Mutating an antibody Fv against a Paenibacillus N-acetyltransferase

The target is an N-acetyltransferase from Paenibacillus: MMRQIPLDDVQAVLELLALQTTAYLVEAGLIGYKDIPPLRDSPLTLRCSKETFTGYYVNDREEGREELAGAIAWEEKGTELTITRMMVHSRHFRQGIASALIRHALTTNPQAGRFVVSTGEANLPAVRLYEKFGFHRTGKRTIAPSIALVTFEKIRGIQ

The starting antibody Fv is: VH: QVQLVQSGAEVKKPGASVKVSCKASGYTFTDFSIHWVRQAPGQGLEWMGWIFPEDGSTNFAQIFQGRVTLTRDTSISTAYMDLNRLKSDDTAVYYCARLRIPLYWGGIIGDDVWGAGTTVTVSS VL: DIQMTQSPSSLSASVGDRVTITCQASQDILRNLNWYQQQPGKAPKLLIYDASRLETGVPSRFSGSGSGTDFTFTISSLQPEDIGTYYCQQDYDDYTFGGGTKLEIK

Structure prediction before any mutation:
């Protein structure tokens, strides 16, 4: 079940922060740089974010409660949508959650003519995932020694 | 608000060295490279190199290899550019900049931020 | 280092004219190409990044296109405040600038 995460709800923000910490520790390991900015977020910094967050929720069979298993975040600028965060809890890997989140972003934003995303070049699972969804590489930028970001774009309406 | 504040103008003789400082504020200094760009009077922009403050790693334009040294002090969020064996054609305005990077990691906006420039004059 | 060849080196145009500046990279740089404006006595100002993306607050009369080695910057209708020098800059590997185009109003 996917729905927008209400950033004015303290419990929702705390759950998002817990997911973000787990997911970005995995990315930090993949790119070889552990002090990445999402790992310094607080409840306040998330509440003040201008991003739209959509969560992927699964049922906790033991407690009958929903668990936030993944999230995607984006920002809009005109007809351009930039995917700014992609998170899947490590306990829920290989369940198609990242694919579902990307598909949701692409299908629920019909006004967007261009989708943009960047990820670490060394994050091969993310690179392969974006390529699977028709994103193609449009740029590469070294941001630190041995750390490069690759930028992908998907253009809607090239029929 | 993100700022880069540079040290004041310098007058040097040929053969001397100069050290220009660039103090950052309003963001996490160690997250972004600091670039150095110079501009001689009436000339274009010339990229010199960058330093990554977290580990002090550097990269230089080929023409500046061996003459420029980039350093930083993370305790005061300050980057430094040292240019040695100065010649009259090193007379220029020297800028520090945090150049834009792609939106990534929670909407981190690495907007372009430039210092006001430091004039270095090399004359006999 | 990646060499950036920018042309023309200078340009004189009237208010309302369409202005076009080109930039060639010595190798494929994908879309890692930025356009800067510099007015006398000021630091450079980023106008366009990633070849075609407009920086926040930049008027829509400015545009960029291209990929690979050939890039174009356009002002659709020149305004008096657009006077200055324009630079392309690649950020694929290093951060080298083109030679600049000085734009003057007739």
């Amino acid at each position: 079940m996917m729905r927008q995460i209400p950033l004015d709800d303290v419990q929702a923000v705390l759950e998002l922060l817990a997911l973000q910490t787990t997911a970005y520790l995995v990315e930090a390991g993949l790119i070889g740089y552990k002090d990445i900015p999402p790992l310094r977020d607080s409840p306040l910094t998330l509440r003040c974010s201008k991003e739209t967050f959509t969560g992927y929720y699964v049922n906790d069979r033991e407690e009958g409660r929903e668990e936030l298993a993944g999230a995607i975040a984006w920002e809009e600028k005109g007809t351009e949508l930039t995917i700014t965060r992609m998170m899947v809890h490590s306990r829920h890997f290989r369940q198609g959650i990242a694919s579902a989140l990307i598909r949701h972003a692409l299908t629920t934003n019909p006004q967007a003519g261009r989708f943009v995303v960047s990820t670490g070049e060394a994050n091969l699972p993310a690179v392969r995932l974006y390529e699977k969804f028709g994103f193609h590489r449009t740029g590469k930028r070294t941001i630190a020694p041995s750390i490069a970001l690759v930028t992908f774009e998907k253009i809607r309406g090239i029929q | 608000q993100v700022q880069l504040v540079q040290s004041g103008a310098e007058v040097k003789k040929p053969g001397a060295s100069v050290k220009v400082s660039c103090k950052a504020s309003g963001y996490t200094f160690t997250d972004f490279s600091i670039h150095w760009v110079r501009q001689a009077p009436g000339q274009g922009l010339e990229w010199m190199g960058w330093i990554f403050p977290e580990d002090g790693s550097t990269n230089f334009a080929q023409i500046f290899q061996g003459r420029v040294t980039l350093t930083r002090d993370t305790s005061i969020s300050t980057a430094y550019m040292d240019l040695n064996r100065l010649k009259s054609d090193d007379t220029a305005v020297y800028y520090c900049a945090r150049l834009r990077i792609p939106l990534y990691w929670g909407g981190i906006i690495g907007d372009d931020v430039w210092g006001a420039g430091t004039t270095v004059t090399v004359s006999s | 280092d990646i060499q950036m060849t920018q042309s023309p080196s200078s340009l004189s145009a009237s208010v309302g004219d369409r202005v076009t500046i080109t930039c060639q990279a010595s190798q494929d740089i994908l879309r890692n190409l930025n356009w800067y404006q510099q007015q006398p006595g000021k630091a450079p100002k980023l106008l366009i990044y990633d070849a075609s993306r407009l920086e926040t607050g930049v008027p829509s009369r400015f545009s960029g296109s291209g990929s690979g080695t050939d890039f174009t910057f356009t002002i659709s209708s020149l305004q008096p405040e657009d006077i200055g020098t324009y630079y392309c800059q690649q950020d694929y590997d290093d951060y080298t600038f083109g030679g600049g185009t000085k734009l003057e109003i007739k």

All structures and binding changes described here are computational predictions, not experimental observations.

The first round combines H:Ile101Thr + L:Asn32Gly + L:Tyr92Ser. (H: and L: mark the binder's heavy and light chains, target residues have no prefix, and each chain is numbered sequentially.) H:Ile101 rests against Arg141, L:Asn32 hydrogen-bonds to the Lys140 backbone, and L:Tyr92 grazes Lys140. With these mutations, the binder is predicted to bind less tightly. No reliable pose emerges, but the smaller side chains may leave this target strand poorly supported.

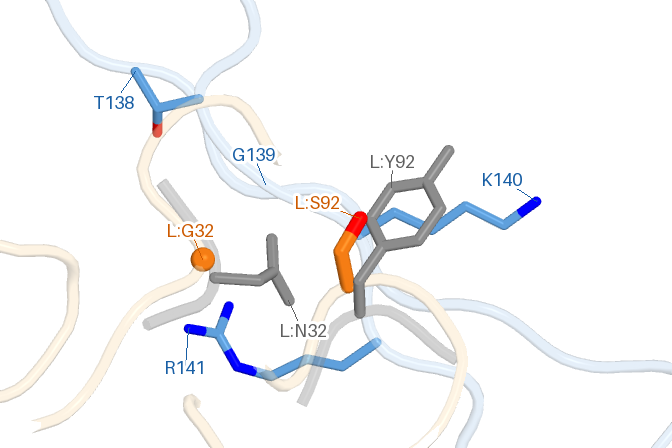
L:Asn32Gly + L:Tyr92Ser near Lys140 and Arg141, with old side chains gray, new ones orange and target residues blue. Here and below, any dashes link polar atoms that lie close in one sampled model; the text follows the consensus of the predictions, so the two can differ.

Next comes H:Ser33Asn + H:Leu103Ile + L:Asp93Glu. H:Ser33 brushes Ile143, H:Leu103 lies against Thr82, and L:Asp93 has no stable partner. If tested, this variant is expected to come out ahead, and it becomes the running best. H:Ile103 now meets Thr84, H:Asn33 skims Thr142 and Ile143, and L:Glu93 remains unengaged. Isoleucine's branching may suit the threonine-bearing strand, although its contribution is not isolated.

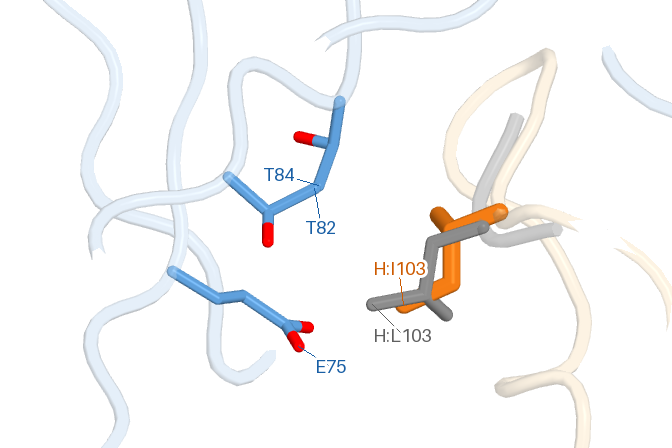
H:Leu103Ile beside Glu75, Thr82 and Thr84.

Round three introduces H:Glu54Tyr + L:Thr56Ser + L:Asp91Asn. H:Glu54 and L:Thr56 lightly touch Tyr33 and Lys77, respectively, while L:Asp91 forms a salt bridge with Arg141. Predicted binding strength is far lower than for the running best. The binder cannot be placed with confidence, and neutralizing the partner of Arg141 is a plausible cause.

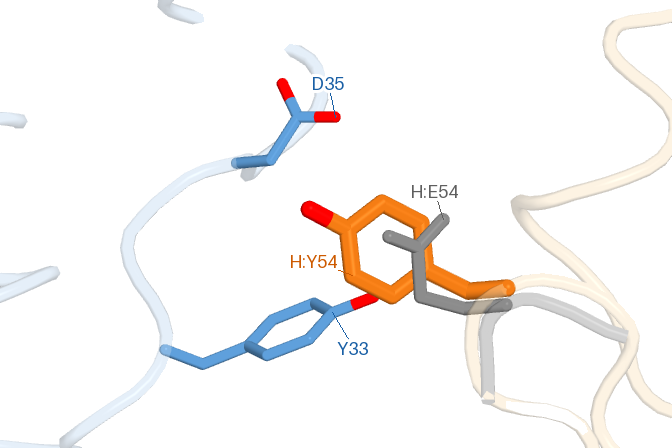
H:Glu54Tyr near Tyr33 and Asp35, overlaid on the earlier pose.

In H:Arg100Asp + H:Gly106Lys + L:Thr56Trp, the glycine shares a backbone hydrogen bond with Thr84, H:Arg100 has no lasting contact, and L:Thr56 just reaches Lys77. The set is predicted to make a much looser binder, with no dependable pose. Glycine lets backbones approach closely, so a lysine there may crowd the pairing with Thr84.

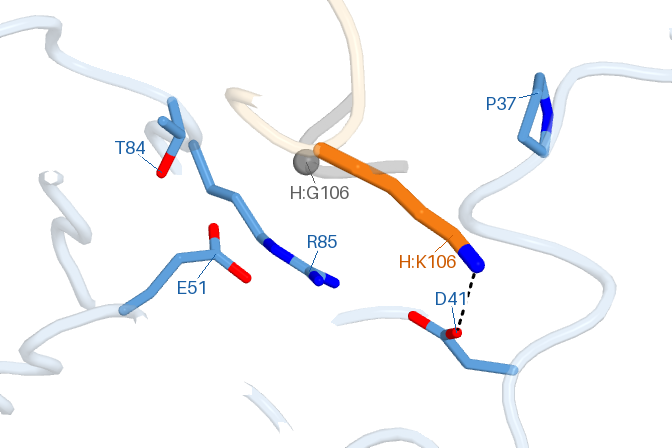
H:Gly106Lys among Pro37, Glu51, Thr84 and Arg85.

Round five pairs H:Ile101Gly + L:Asp94Leu. The isoleucine now lies against Ile143, and the aspartate has no regular partner. The expectation is that the pair weakens binding. H:Gly101 only grazes Arg141, and L:Leu94 stays unengaged. Lost packing and a more flexible CDR-H3 loop may outweigh a new salt bridge from L:Arg53 to Glu153.

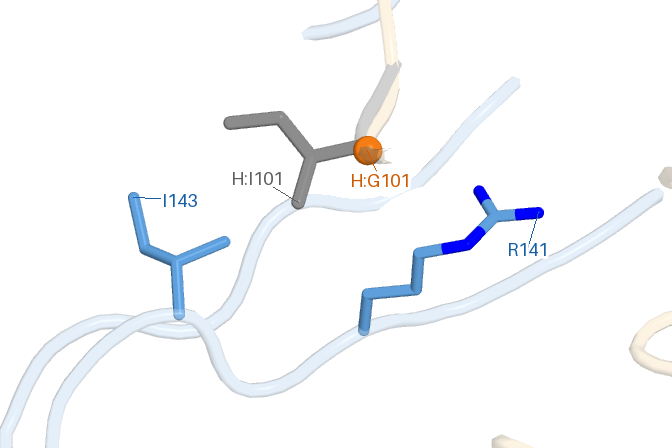
H:Ile101Gly beside Arg141 and Ile143.

H:Phe52Asp + H:Tyr104Gly replaces two aromatic residues. H:Phe52 contacts Tyr33, Ala144 and Pro145. H:Tyr104 lies along Ser118, Thr119 and Leu149 and hydrogen-bonds to Glu27 and the Gly120 backbone. With this pair, the modelled binder holds far less tightly and finds no settled pose. Removing both rings probably sacrifices too much nonpolar contact, though their shares cannot be separated.

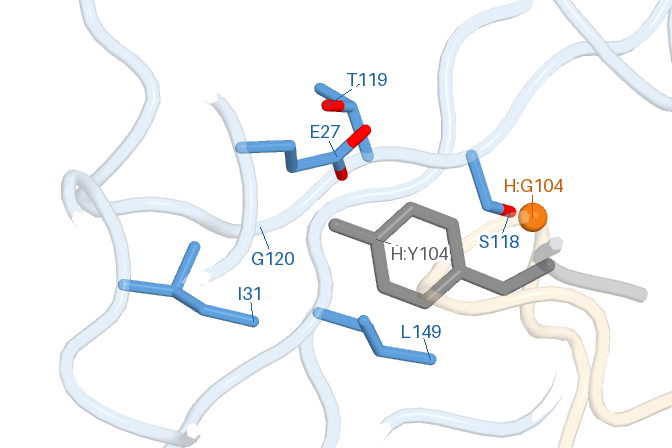
H:Tyr104Gly near Glu27, Ser118 and Leu149, overlaid on the earlier pose.

Round seven makes H:Asp31Arg + H:Ile103His + H:Trp105Arg + L:Arg31Ser. H:Asp31 pairs with Arg40, H:Ile103 touches Thr84, and L:Arg31 holds Thr138. H:Trp105 nestles among Tyr24, Ile31, Ile36, Pro37 and Pro38. In a test, the variant would be expected to fall far behind the running best. Its placement is uncertain, but arginine likely fits poorly in the tryptophan's hydrophobic pocket, and H:Arg31 may repel Arg40.

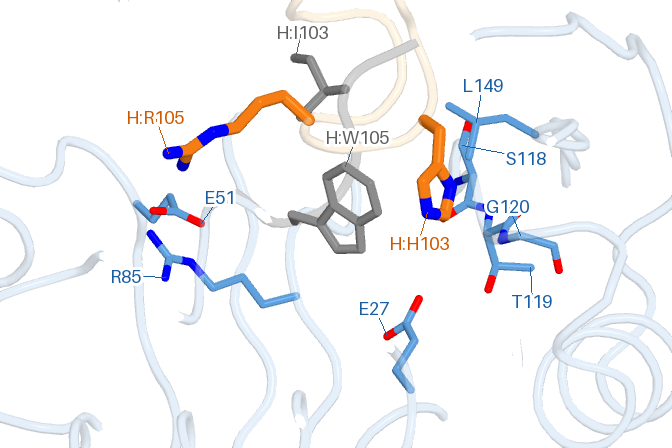
H:Trp105Arg + H:Ile103His near Glu27, Arg85 and Leu149, overlaid on the earlier pose.

L:Arg53Asn + L:Asp91Lys alters residues that form salt bridges with Glu80 and Arg141, respectively; L:Arg53 also contacts Val116. Computed binding strength is much lower than for the running best, and no pose is trustworthy. A lysine facing Arg141 would turn attraction into repulsion, which, like round three, suggests that the acid is valuable.

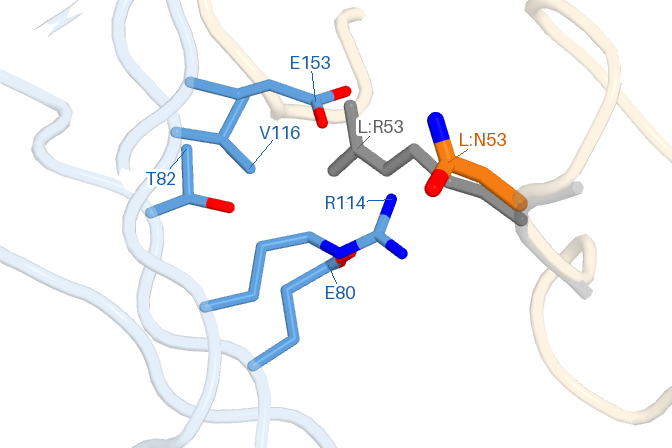
L:Arg53Asn near Glu80, Arg114 and Val116, overlaid on the earlier pose.

Round nine brings H:Glu54Tyr + H:Asp55Asn + H:Ser57Ile + H:Tyr104Val. In CDR-H2, H:Glu54 skims Tyr33, H:Asp55 skims Pro145, and H:Ser57 rests on that proline. H:Tyr104 still bonds to Glu27 and Gly120. These mutations are predicted to make a tighter binder, and all are carried forward.

The pose shifts. H:Tyr54 lies against Asp35 and Arg40, H:Asn55 hydrogen-bonds to Tyr33 and Asp35, and H:Ile57 meets Ala144. H:Val104 contacts Thr82 and Thr84, while H:Trp105 reaches the tyrosine's former partners Glu27 and Leu149. Shedding two negative charges probably eases the approach to Asp35, and valine may make room for the tryptophan. H:Glu54Tyr also appeared in round three, so its accompanying mutations evidently matter.

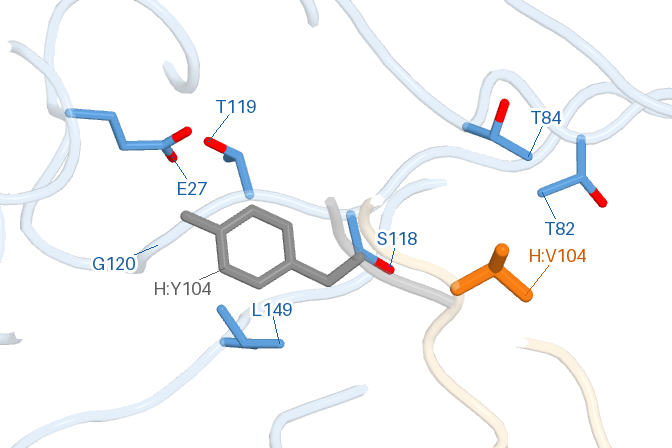
H:Tyr104Val among Glu27, Thr82, Thr84 and Leu149.

H:Tyr54Glu + L:Leu30Tyr changes the tyrosine lying on Asp35 and Arg40 and a leucine covering Arg137, Thr138 and Gly139. The prediction is that this greatly weakens binding. No convincing pose results; glutamate may be repelled by Asp35, and the larger light-chain residue may fit the strand poorly.

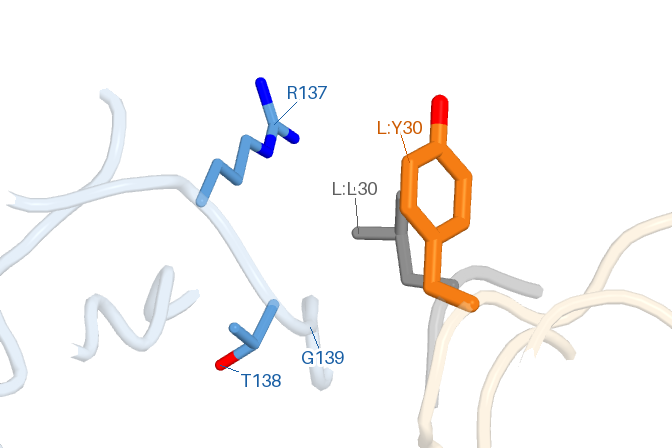
L:Leu30Tyr beside Arg137, Thr138 and Gly139.

Round eleven tries H:Asp31Thr + H:Tyr54Trp + H:Ile57Val + H:Gly107Ile. H:Asp31 pairs with Arg40, H:Tyr54 contacts Asp35 and Arg40, H:Ile57 touches Ala144, and H:Gly107 brushes Glu51, Glu75, Thr84 and Arg85. With these mutations, the binder is computed to bind less tightly. In a shifted pose, H:Thr31 makes a backbone hydrogen bond to Tyr33, H:Trp54 covers Tyr33 and Asp35, H:Val57 meets Pro145, and H:Ile107 meets Pro37. H:Asn55 loses its hydrogen bonds, a cost the new packing may not repay.

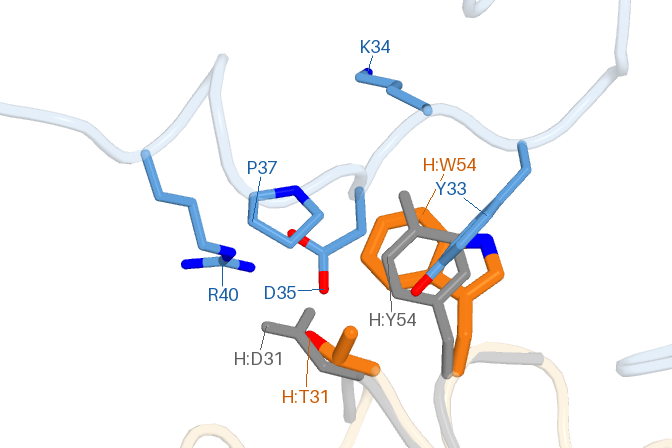
H:Tyr54Trp + H:Asp31Thr near Tyr33, Asp35 and Arg40, with the old binder overlaid on the new pose.

Next is H:Ile108Pro + L:Arg31Lys. H:Ile108 leans on Pro37, while L:Arg31 pairs backbones with Thr138 and forms a salt bridge with Glu153, close to the like-charged Arg114. If tested, the variant is expected to finish far ahead, and it becomes the running best.

H:Pro108 scarcely reaches Pro37, and L:Lys31 keeps the arginine's contacts. H:Trp105 regains Tyr24, but the salt bridge from H:Asp31 to Arg40 disappears, along with some hydrogen bonds elsewhere. These contacts do not explain so large a gain. Proline may stiffen CDR-H3 in a suitable shape, or lysine may sit more easily beside Arg114.

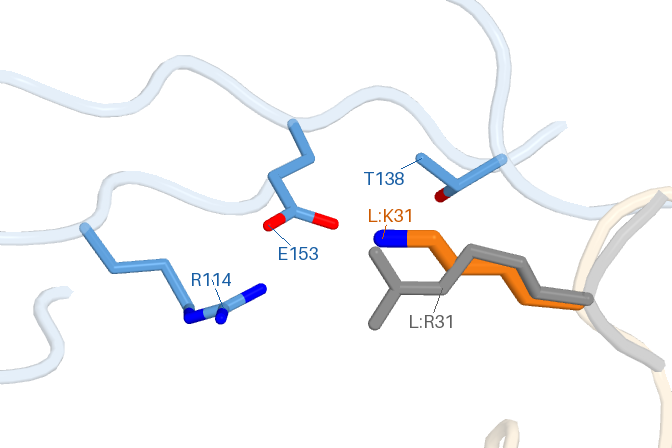
L:Arg31Lys beside Arg114, Thr138 and Glu153.

Round thirteen applies H:Tyr54Glu + L:Leu30Glu. The tyrosine rests on Asp35 and Arg40, the leucine on Thr138 and Gly139. Modelled binding strength is far lower than for the running best. Both glutamates form salt bridges, H:Glu54 with Arg40 and L:Glu30 with Arg137, but H:Glu54 also sits near Asp35. That repulsion and the cost of stripping water from charged groups may exceed what the ion pairs return.

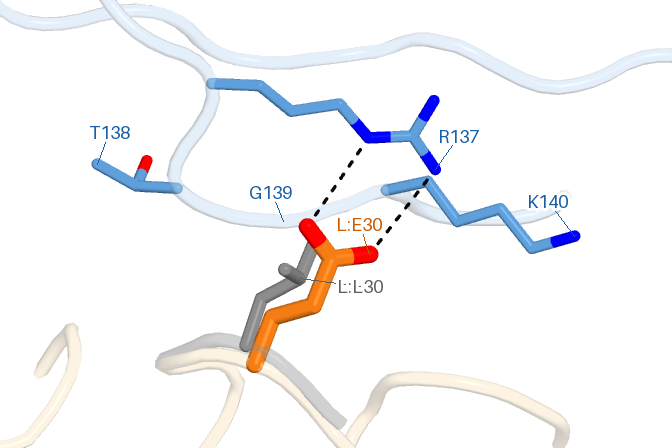
L:Leu30Glu beside Arg137, Thr138 and Gly139.

H:Tyr54Asp + H:Asn55Val + H:Ile101Tyr + H:Pro108Val follows. The first two residues hold Tyr33, Asp35 and Arg40 between them, while H:Ile101 grazes Arg141 and H:Pro108 grazes Pro37. The combination is predicted to make a far looser binder. H:Asp54 pairs with Arg40 but lies near Asp35, and H:Val55 touches Asp35 without hydrogen bonding. H:Tyr101 makes only glancing contacts, and H:Val108 none that persist. Charge repulsion and lost hydrogen bonds are likely contributors.

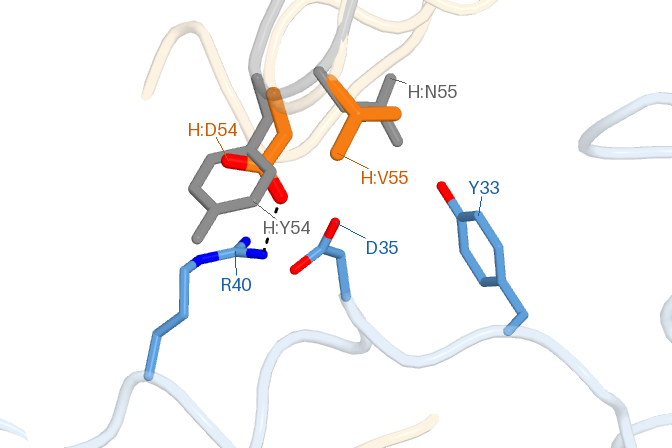
H:Tyr54Asp + H:Asn55Val beside Tyr33, Asp35 and Arg40.

Round fifteen makes H:Tyr54Lys + H:Ile57Ser + H:Ile103Leu + L:Lys31Arg. The old residues contact, in order, Asp35 and Arg40; Ala144; Thr82 and Thr84; and Thr138 and Glu153. The forecast is that the set sharply weakens binding. Without a reliable pose the cause is unclear, though H:Lys54 may repel Arg40, and the other mutations undo changes kept earlier.

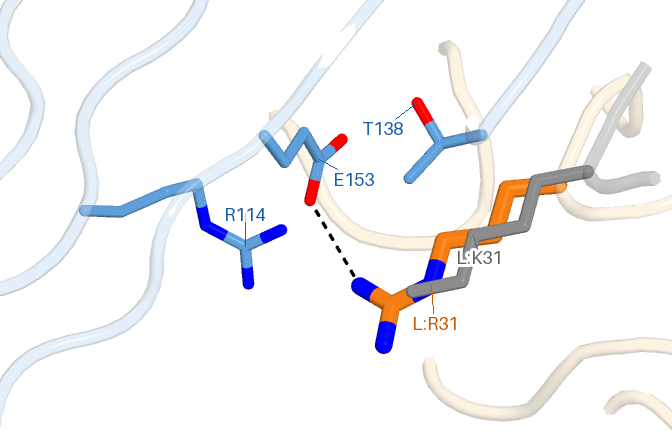
L:Lys31Arg beside Arg114, Thr138 and Glu153.

Another round combines H:Asn55Asp + H:Gly106Arg + L:Leu30Ala + L:Lys31Leu. H:Asn55 bonds to Tyr33 and Asp35, H:Gly106 bonds to Thr84, L:Leu30 covers Thr138 and Gly139, and L:Lys31 pairs with Glu153. With these mutations, predicted binding is much less tight, and the pose is unresolved. An acid facing Asp35, bulk at the glycine and diminished light-chain contacts could each contribute.

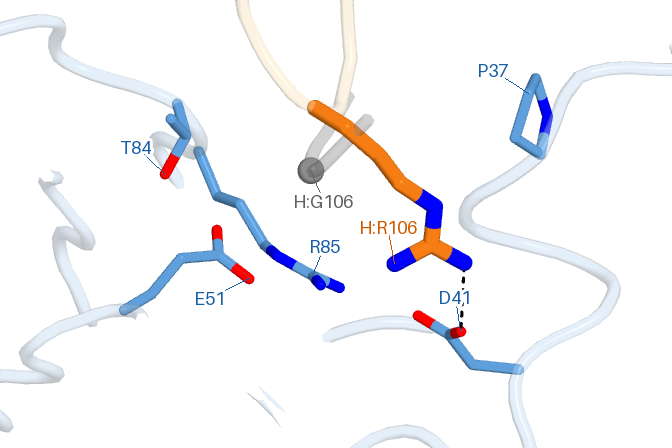
H:Gly106Arg among Pro37, Glu51, Thr84 and Arg85.

Round seventeen introduces H:Asp31Ile + H:Pro102Gln + L:Asn32Ser + L:Thr56Gln. H:Pro102 rests on Arg141 and L:Asn32 holds Gly139 and Lys140, while H:Asp31 brushes Arg40 and L:Thr56 brushes Lys77. If tested, the variant is expected to trail the running best by a wide margin. H:Ile31 meets Pro37, H:Gln102 meets Val116, L:Ser32 bonds to the Thr138 backbone, and L:Gln56 touches Lys77. Salt bridges appear elsewhere, but H:Ile103 leaves Thr82 and Thr84 and H:Val104 leaves Leu149, suggesting a poorer fit of CDR-H3.

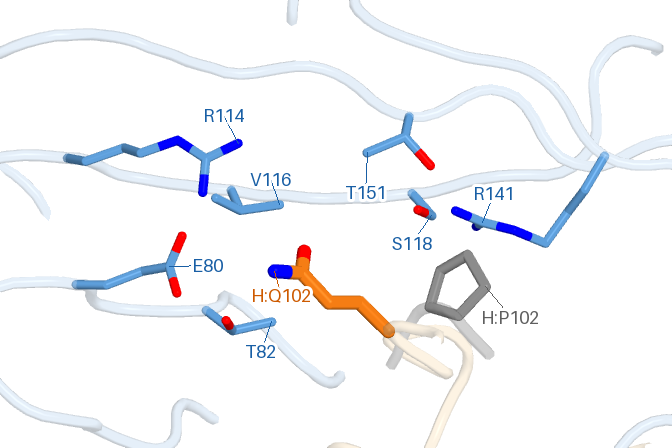
H:Pro102Gln among Thr82, Val116 and Arg141.

The best design overall comes from round twelve and is predicted to bind far better than the start, with a confidently modelled interface. It carries H:Ser33Asn + H:Glu54Tyr + H:Asp55Asn + H:Ser57Ile + H:Leu103Ile + H:Tyr104Val + H:Ile108Pro + L:Arg31Lys + L:Asp93Glu.

Its sequence is: VH: QVQLVQSGAEVKKPGASVKVSCKASGYTFTDFNIHWVRQAPGQGLEWMGWIFPYNGITNFAQIFQGRVTLTRDTSISTAYMDLNRLKSDDTAVYYCARLRIPIVWGGPIGDDVWGAGTTVTVSS VL: DIQMTQSPSSLSASVGDRVTITCQASQDILKNLNWYQQQPGKAPKLLIYDASRLETGVPSRFSGSGSGTDFTFTISSLQPEDIGTYYCQQDYEDYTFGGGTKLEIK

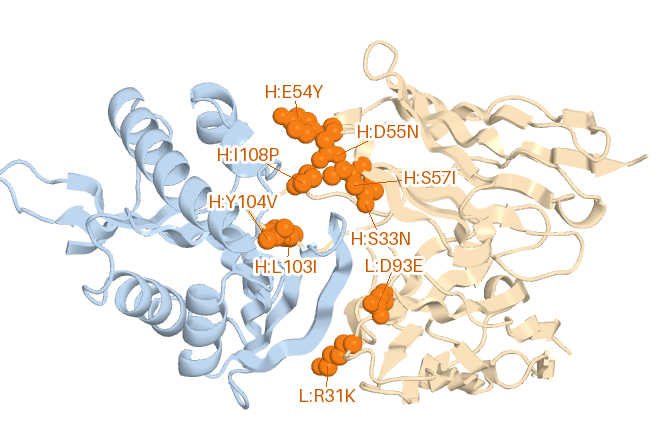
The final complex, with the target pale blue, the binder pale orange and side chains that differ from the start as orange spheres.

Because mutations always came in groups, preferences at single positions remain inferences. The predictions favor a largely nonpolar CDR-H3 centered on a big aromatic, H:Trp105, lodged among Tyr24, Ile31, Ile36, Pro37, Pro38, Ile143 and Leu149 and hydrogen-bonded to Glu27. Compact residues support it: H:Pro102 on Arg141, H:Ile103 on Thr82 and Thr84, and H:Val104 on Ser118 and Leu149. H:Gly106 pairs with the Thr84 backbone, and H:Pro108 may help shape the loop.

In CDR-H2 they favor neutral side chains, with H:Tyr54 across the oppositely charged Asp35 and Arg40, H:Asn55 bonding to Tyr33 and Asp35, and H:Ile57 on Ala144. In the light chain they favor L:Leu30 and L:Asn32 along Thr138 to Lys140, together with complementary charges: L:Lys31 for Glu153, L:Arg53 for Glu80 and L:Asp91 for Arg141. They argue against a charge in place of H:Tyr54 or H:Trp105, a long basic side chain in place of H:Gly106, loss of the acid facing Arg141, and trading close packing for additional salt bridges.